# Editing a minibinder against an Rrf2 family regulator

The target is an Rrf2 family transcriptional regulator from unclassified Candidatus Cloacimonadota.

Target sequence: MAINTRTEYALRALLEILNSDGEAVSAAEICRRQMLPKKYIEHLLAGLKAAALVSSTAGARGGYILARTPDQIRLHDIMQAVDDTSWELGCNGKDDKYCLGADCGLHGIWNEIAEKLHNTLQEYTLAYIFEQNKTRETT

Starting binder: NDDNSPAGRRARRRALRRALRRYQRLAAELLAKAKQERKNPKGKDLARYYSKAYVNVRRYIRDIQRQLAELAQ

Backbone model:
């Protein structure tokens, strides 16, 4: 199981904005610092803005700032903002030919696991991820 | 352009007032977090972020207030 590319890149963009100590960061600067595709990052930032996780600023120092404190930005919020549905566990990988449909007893189990995963994703904030990332860099 | 028409000025004033409320709320939260994180020995990088972000958001607030004052004349 791998982290969705959209979520990974969104996290790297948000961490870059956080690392700028509250100064607005342009999409171009994020792309340069993170070595990411500009058009793709602009798309992700639009999603993050629409979800009210970042705000754009106008003027000579235009760019992005966090719209909430880092402890109020959850991993689940980020995944939703970039349309990452990889956490929506279900009967993935089933062959439609062999699916029992309504007679399948496993659907409830997959939903239970998906709910636990969803609750886990609510526990990880941008603040926590930032602190863990800094700790690993110093060790 | 249309930004200088009476309707355009009203729309800009409304947008500025909405942004002002959002930034004022954010500034209050940043300040509270800055005070809270200064007491955390492992929170030095977050405390720096909260403090500098507070200063920067306060700057944006002052600019919005200046623009609103200009629209009132």
């Amino acid at each position: 199981m791998a982290i969705n590319t959209r979520t990974e890149y969104a996290l790297r963009a948000l961490l870059e904005i956080l690392n700028s100590d509250g100064e607005a960061v342009s999409a171009a600067e994020i792309c340069r610092r993170q070595m990411l595709p500009k058009k793709y990052i602009e798309h992700l930032l639009a999603g993050l803005k629409a979800a009210a996780l970042v705000s754009s600023t106008a003027g000579a120092r235009g760019g992005y700032i966090l719209a909430r404190t880092p402890d109020q930005i959850r991993l689940h919020d980020i995944m939703q903002a970039v349309d990452d549905t990889s956490w929506e566990l279900g009967c993935n990988g089933k062959d439609d030919k062999y699916c029992l449909g309504a007679d399948c007893g496993l659907h409830g189990i997959w939903n239970e696991i998906a709910e636990k995963l969803h609750n886990t994703l609510q526990e990880y904030t941008l603040a926590y991820i930032f602190e863990q990332n800094k700790t690993r860099e110093t060790t | 352009n249309d930004d200088n028409s009476p309707a355009g000025r009203r729309a800009r004033r409304r947008a500025l007032r909405r942004a002002l409320r959002r930034y004022q709320r954010l500034a209050a939260e940043l300040l509270a977090k800055a005070k809270q994180e200064r007491k955390n020995p492992k929170g030095k990088d977050l405390a720096r972020y909260y403090s500098k972000a507070y200063v920067n958001v306060r700057r944006y607030i002052r600019d919005i207030q200046r623009q609103l004052a200009e629209l009132a004349q």

All structures and binding effects here are computed, and only experiments could confirm them.

## 1. Positions 48, 50 and 59

Q: The starting binder is the first template. What happens when its second helix takes Arg48 to Trp, Tyr50 to Gly and Arg59 to Phe?

A: The edits are predicted to weaken binding greatly, and the candidate has no reliable placement on the target. In the template, Arg48 forms a salt bridge with target Asp21, and Tyr50 rests against target Thr69 and Pro70. Trp cannot supply the charge, while Gly removes the ring and tends to destabilize helices. These costs may outweigh any relief from removing Arg59's charge near target Arg61.

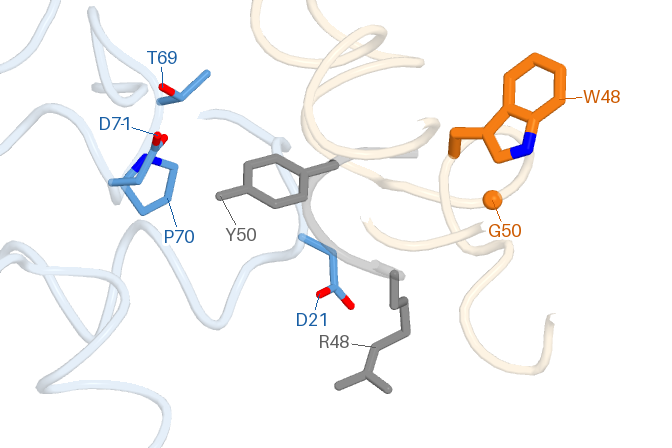
Arg48 to Trp and Tyr50 to Gly are overlaid on the template's pose near target Asp21, Thr69 and Pro70, with old side chains gray, new ones orange and target residues blue. Each close-up shows one of several predicted models, with close polar atoms joined by dashes; only those that persist from model to model count as bonds in the text.

## 2. Positions 26 and 60

Q: How does the binder fare with Leu26 to Trp in the first helix and Tyr60 to Val in the second?

A: A large reduction in affinity is expected, with no dependable binding arrangement. The template's Leu26 lies against target Ala67 and Arg68, and its Tyr60 covers target Thr57 and Ile65. Trp may crowd the first patch, while Val may be too short for the second.

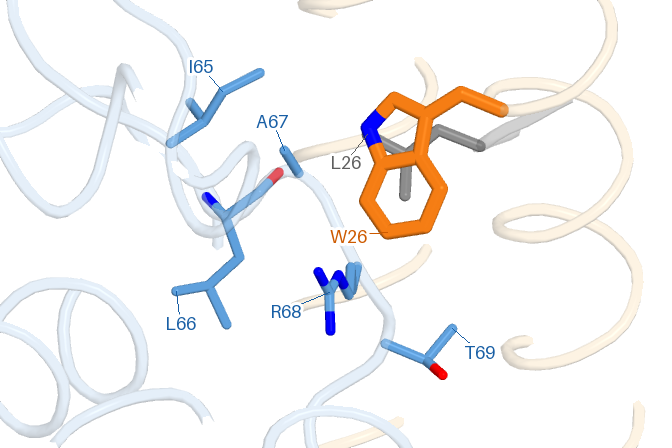
Leu26 to Trp is shown beside target Ile65 through Thr69.

## 3. Positions 26, 60 and 72

Q: What about Leu26 to Tyr, Tyr60 to Arg and, near the binder's end, Ala72 to Ser?

A: This combination is computed to be highly unfavorable, and its position on the target is uncertain. Ala72 has no lasting target contact to lose, so the other edits are likelier causes. Arg60, in particular, offers a flexible, charged chain where a ring meets hydrophobic target Ile65.

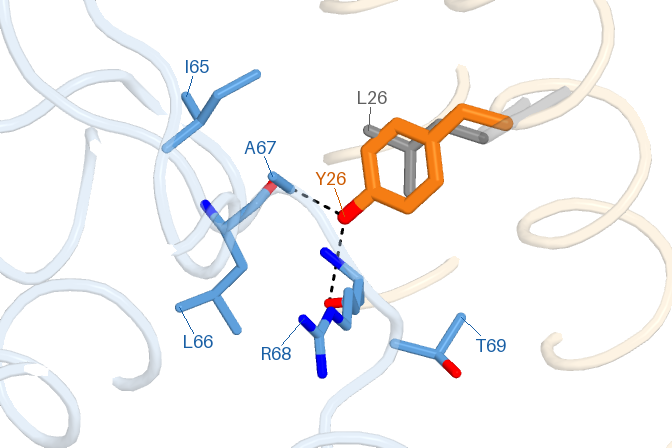
Leu26 to Tyr appears with target Ile65 through Thr69.

## 4. Positions 23, 30 and 33

Q: What follows from Tyr23 to Phe, Leu30 to Asn and Lys33 to Ser, all along the binder's first helix?

A: Binding is predicted to weaken sharply, and no convincing complex emerges. Tyr23 only grazes the target around Ser55 and Ile65, but Leu30 sits against target Thr69, and Lys33 pairs with target Asp71. Asn is more polar than Leu, and Ser lacks Lys's reach and charge, so this helix plausibly loses its hold.

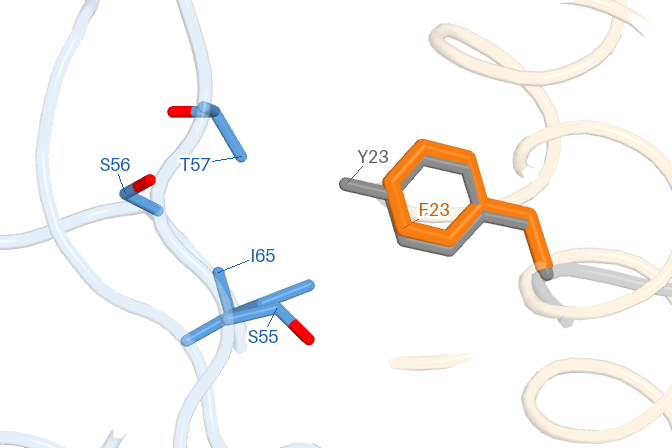
Tyr23 to Phe is superimposed on the template's pose near target Ser55, Ser56, Thr57 and Ile65.

## 5. Positions 30, 37 and 45

Q: Suppose the binder takes Leu30 to Phe, Glu37 to Lys and Asp45 to Asn. What is the effect?

A: These edits are expected to reduce affinity substantially. Phe30 still touches target Thr69, and Lys37 removes a negative charge near target Glu131 without making a stable contact. Asn45 keeps Asp45's contact with target Phe130, reaches target Lys134 and hydrogen-bonds to target Glu131. These apparent gains do not explain the result, and the starting binder remains the template.

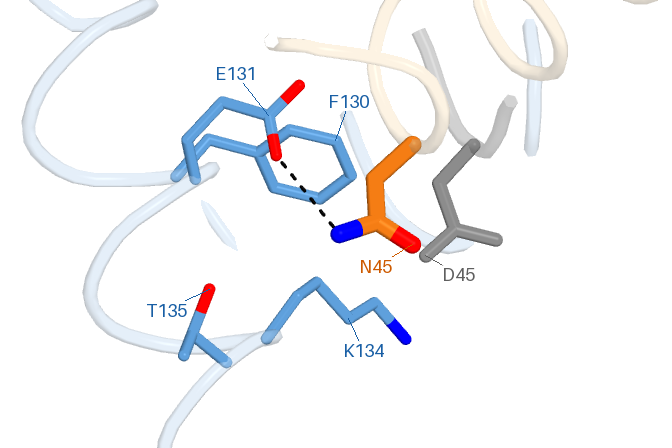
Asp45 to Asn is drawn with target Phe130, Glu131, Lys134 and Thr135.

## 6. Positions 33, 40 and 56

Q: How do Lys33 to Leu, Asn40 to Ser in the binder's loop, and Asn56 to Arg play out?

A: The computed effect is strongly unfavorable, leaving the binding geometry unresolved. Leu33 cannot keep the salt bridge to target Asp71. The template's Asn56 hydrogen-bonds to the backbone of target Gly22, a close approach that may not accommodate the much longer Arg. Asn40 has no persistent target contact.

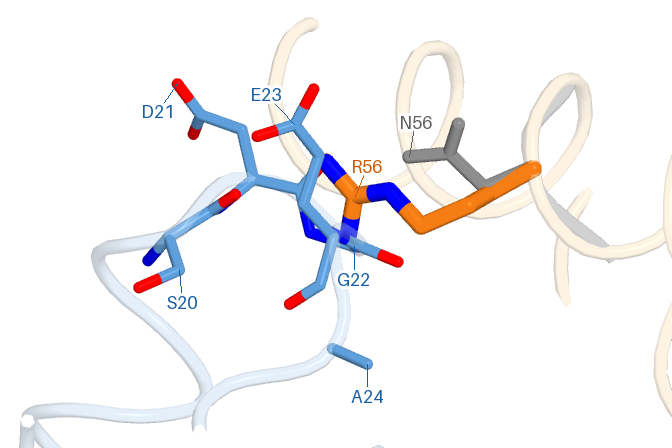
Asn56 to Arg is laid over the template's pose beside target Ser20 through Ala24.

## 7. Positions 19, 29 and 45

Q: What comes of Ala19 to Lys and Glu29 to Ala in the first helix, with Asp45 to Phe in the second?

A: The candidate is predicted to strengthen binding and becomes the template, carrying all three edits forward. Lys19 reaches the backbone of target Ser56 with a hydrogen bond that Ala's side chain cannot make. Position 29 stays marginal.

Where Asp45 meets only target Phe130, Phe45 extends across target Glu131, Lys134 and Thr138 too, and its backbone hydrogen-bonds to Glu131. An uncharged ring plausibly suits this aromatic neighbor and the carbon stretches of the surrounding side chains. Elsewhere, binder Tyr23 gains a hydrogen bond to target Ser55, and binder Leu46 reaches target Leu18 and Pro70, although binder Tyr50 leaves target Thr69. No single edit can be credited.

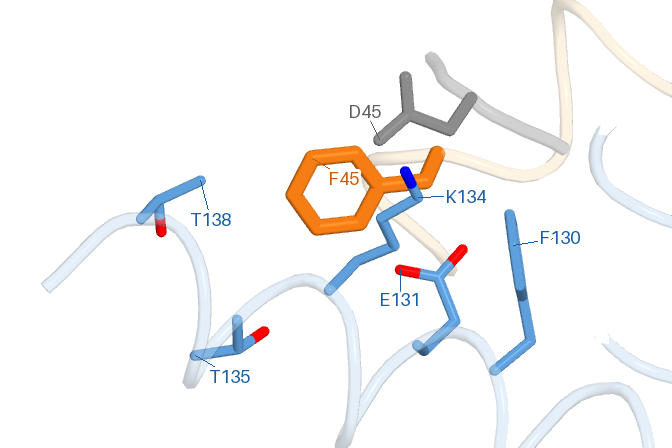
Asp45 to Phe is shown among target Phe130, Glu131, Lys134, Thr135 and Thr138.

## 8. Positions 7, 8 and 26

Q: On this template, what do Ala7 to Asp, Gly8 to Ser and Leu26 to Tyr do?

A: They are expected to reduce affinity. Binder positions 7 and 8 make no regular target contact before or after. Tyr26 spreads beyond target Ala67 and Arg68 to Leu66 and Thr69, but binder Leu30 loses target Thr69, and binder Tyr23 trades its hydrogen bond with target Ser55 for one with target Ser56's backbone. The larger ring may gain contact at its neighbors' expense.

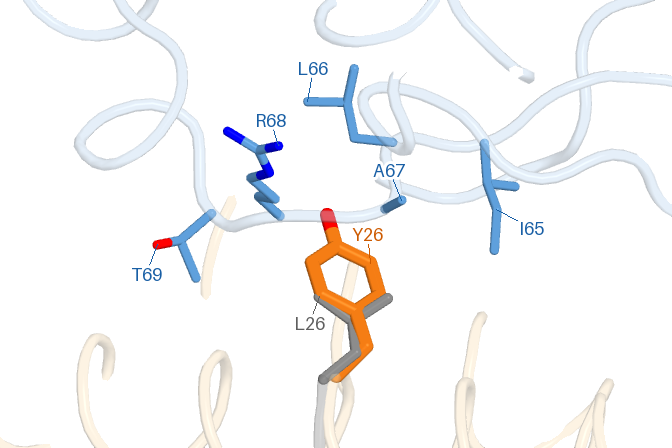
Target Ile65 through Thr69 accompany the Leu26 to Tyr edit.

## 9. Positions 30, 54 and 56

Q: Where do Leu30 to Asn, Tyr54 to Ala and Asn56 to Arg leave the binder?

A: Its binding is predicted to weaken severely, with no trustworthy placement. The edits replace Leu30 against target Thr69 and Asn56, which now hydrogen-bonds to the backbone of target Asp21. Tyr54 has no sustained target contact, though it could help support the binder's own fold.

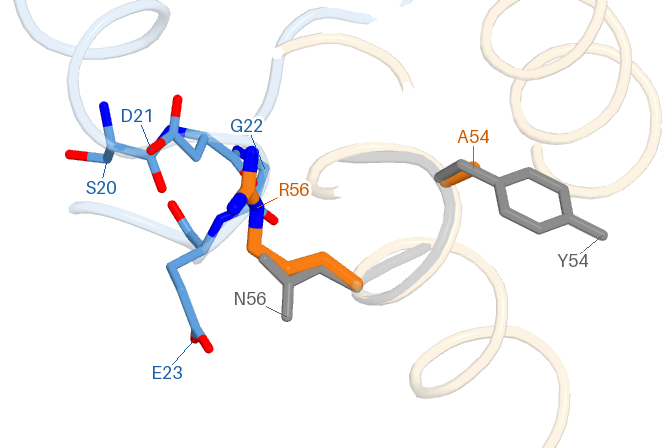
Asn56 to Arg and Tyr54 to Ala are mapped onto the template's pose near target Ser20 through Glu23.

## 10. Positions 26 and 60

Q: What if Leu26 to Tyr and Tyr60 to Arg are the only edits?

A: The pair is computed to be very unfavorable, and the complex is poorly defined. The template's Tyr60 hydrogen-bonds to target Ala24's backbone while covering target Thr57 and Ile65. Candidate 8 also carries Tyr26 yet keeps a defined interface, which points toward Arg60 as the larger problem without proving it.

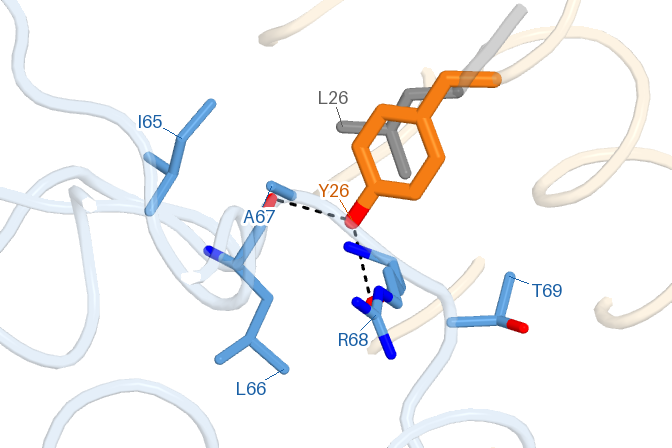
Leu26 to Tyr is viewed alongside target Ile65 through Thr69.

## 11. Positions 22, 45 and 49

Q: How does the binder respond to Arg22 to Phe, Phe45 to Asn and Tyr49 to Phe?

A: Expected affinity is much reduced. Phe22 meets target Ser55 and Ala67, where Arg has no steady partner, but binder Tyr23 loses Ser55 and binder Leu26 loses Ala67, suggesting displacement. Asn45 adds a hydrogen bond to target Glu131 but gives up target Thr138. Without Tyr's hydroxyl, Phe49 keeps target Leu18, Asp21 and Pro70 but loses target Leu66.

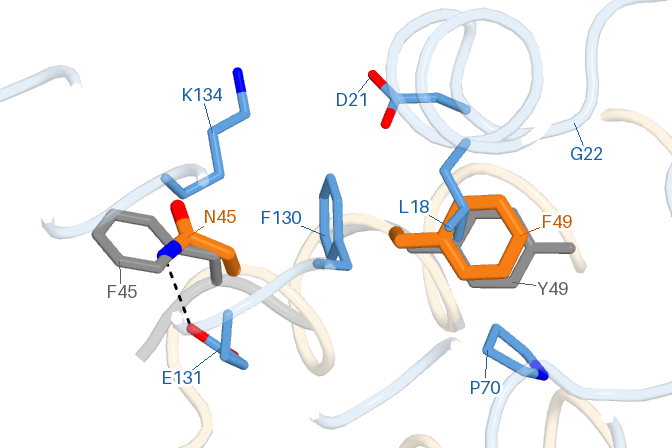
Tyr49 to Phe and Phe45 to Asn appear with target Leu18, Asp21, Pro70, Phe130 and Glu131.

## 12. Positions 30 and 46

Q: What is the result of Leu30 to Tyr with Leu46 to Arg, one edit in each binder helix?

A: Together they are predicted to weaken binding considerably. Tyr30 keeps target Thr69 and adds target Pro70. Leu46 nestles among target Leu18, Pro70, Ala127, Phe130 and Glu131, whereas Arg46 retains only Glu131, through a salt bridge. That pairing probably cannot repay the loss of a largely hydrophobic seat. Binder Arg48 also loses its salt bridge to target Asp21.

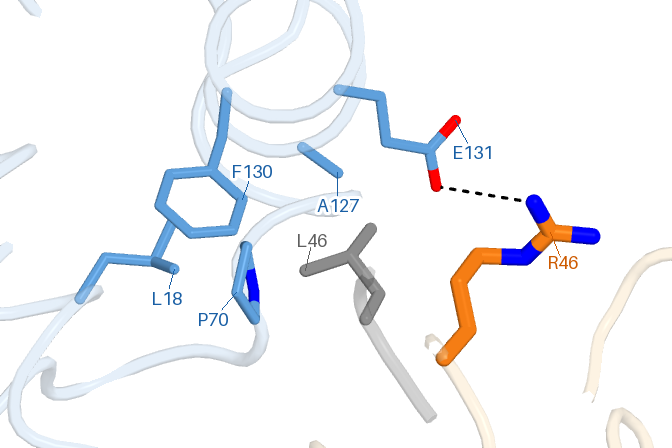
Leu46 to Arg is drawn with target Leu18, Pro70, Ala127, Phe130 and Glu131.

## 13. Positions 23 and 44

Q: What do Tyr23 to Ala in the first helix and Lys44 to Leu in the second bring?

A: The computed change is markedly unfavorable, and the candidate finds no well-supported orientation. Ala23 can neither hydrogen-bond to target Ser55 nor reach across to target Ile65 as Tyr does. Lys44 bonds to target Glu131 through its backbone, which Leu could in principle preserve, making the lost ring the likelier cause.

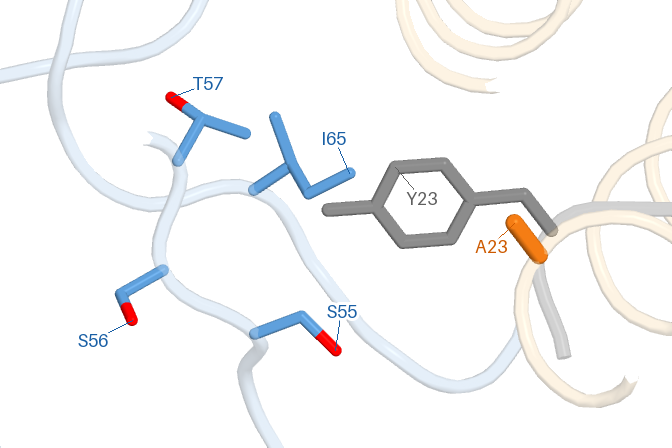
Tyr23 to Ala is shown near target Ser55, Ser56, Thr57 and Ile65.

## 14. Positions 19 and 48

Q: How do the binder edits Lys19 to Val and Arg48 to Tyr turn out?

A: The candidate is predicted to weaken binding. Short, nonpolar Val19 loses the hydrogen bond to target Ser56. Tyr48 still touches target Asp21 but cannot form a salt bridge, and binder Tyr49 slips off target Leu66. Either lost polar interaction could contribute.

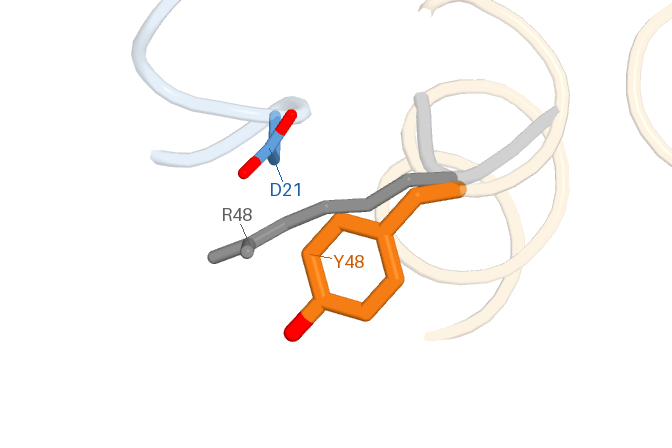
Arg48 to Tyr is pictured beside target Asp21.

## 15. Positions 22 and 67

Q: What happens with Arg22 to His in the first helix and Gln67 to Met late in the second?

A: The pair is expected to enhance affinity, and both edits enter the template. Neither original residue holds a consistent target contact. His22 lies against target Ala67 and hydrogen-bonds to its backbone, while Met67 offers a flexible, nonpolar chain to target Ala58. Unlike the candidate with Phe22, this one preserves the neighboring contacts, so it seems to extend the interface without disturbing it. Each edit's share is unknown.

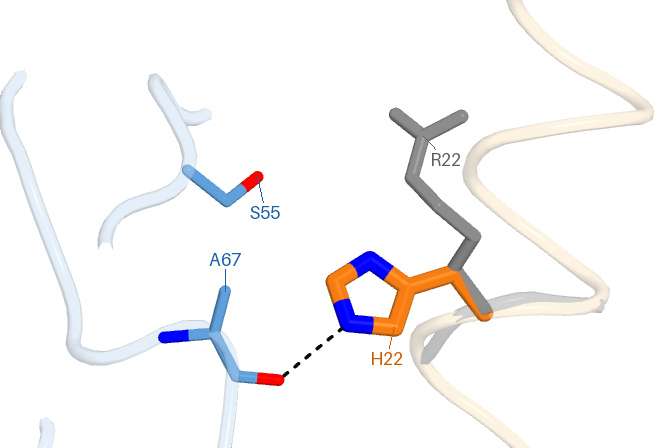
Arg22 to His is displayed with target Ser55 and Ala67.

## 16. Positions 46 and 59

Q: How does this template take Leu46 to Phe and Arg59 to Asp, both in its second helix?

A: The edits are computed to be strongly unfavorable, so the template stands. Asp59 turns a like-charge encounter with target Arg61 into a salt bridge, and Phe46 touches the same target residues as Leu. However, the backbone hydrogen bonds from binder positions 44, 45 and 46 to target Glu131 disappear, as does binder Tyr23's bond to target Ser55. The bulkier ring may push the helix out of alignment.

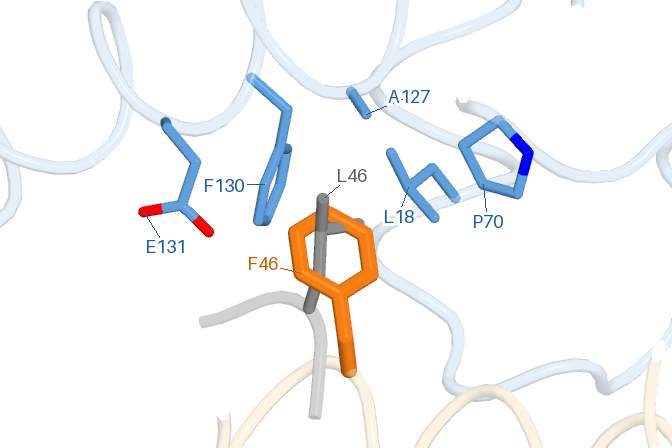
Leu46 to Phe is shown amid target Leu18, Pro70, Ala127, Phe130 and Glu131.

## The resulting binder and what the target wants

The best design is candidate 15, which combines Ala19 to Lys, Arg22 to His, Glu29 to Ala, Asp45 to Phe and Gln67 to Met. Its interface is modelled with confidence, and it is predicted to bind far more strongly than the starting binder.

Final binder: NDDNSPAGRRARRRALRRKLRHYQRLAAALLAKAKQERKNPKGKFLARYYSKAYVNVRRYIRDIQRMLAELAQ

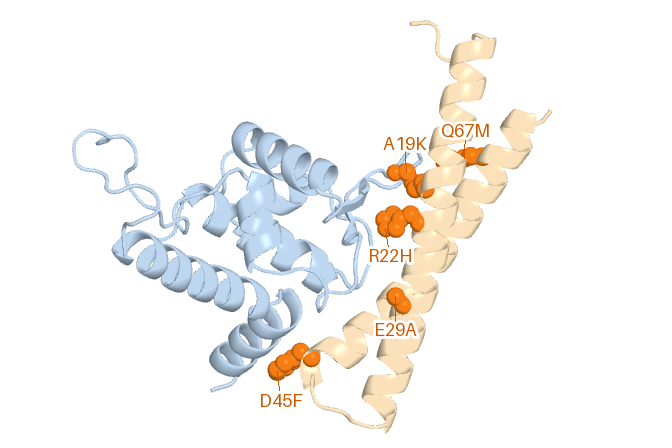
The whole final complex shows the target in pale blue, the binder in pale orange and side chains that differ from the start as orange spheres.

On the binder's second helix, the predictions favor a hydrophobic core of Phe45, Leu46 and Tyr49 against target Leu18, Pro70 and Phe130, with Tyr50 alongside and the nearby backbone bonded to target Glu131. They also favor positive Arg48 and compact, polar Asn56 at target Asp21, aromatic Tyr60 over target Thr57 and Ile65, and nonpolar Met67 at target Ala58.

On the first helix, they favor Lys19, His22 and Tyr23 as hydrogen-bond partners for target Ser56, Ala67 and Ser55, respectively. Medium-sized Leu26 and Leu30 suit target Ala67 through Thr69, and positive Lys33 complements target Asp71.

Because the edits come in groups, these preferences are inferences. The predictions discourage larger rings at binder positions 26, 30 and 46, charge at 46, Asn at 30 or 45, Arg at 56, and removal of the tyrosines or salt bridges at the interface. They favor new contacts that leave the existing ones in place.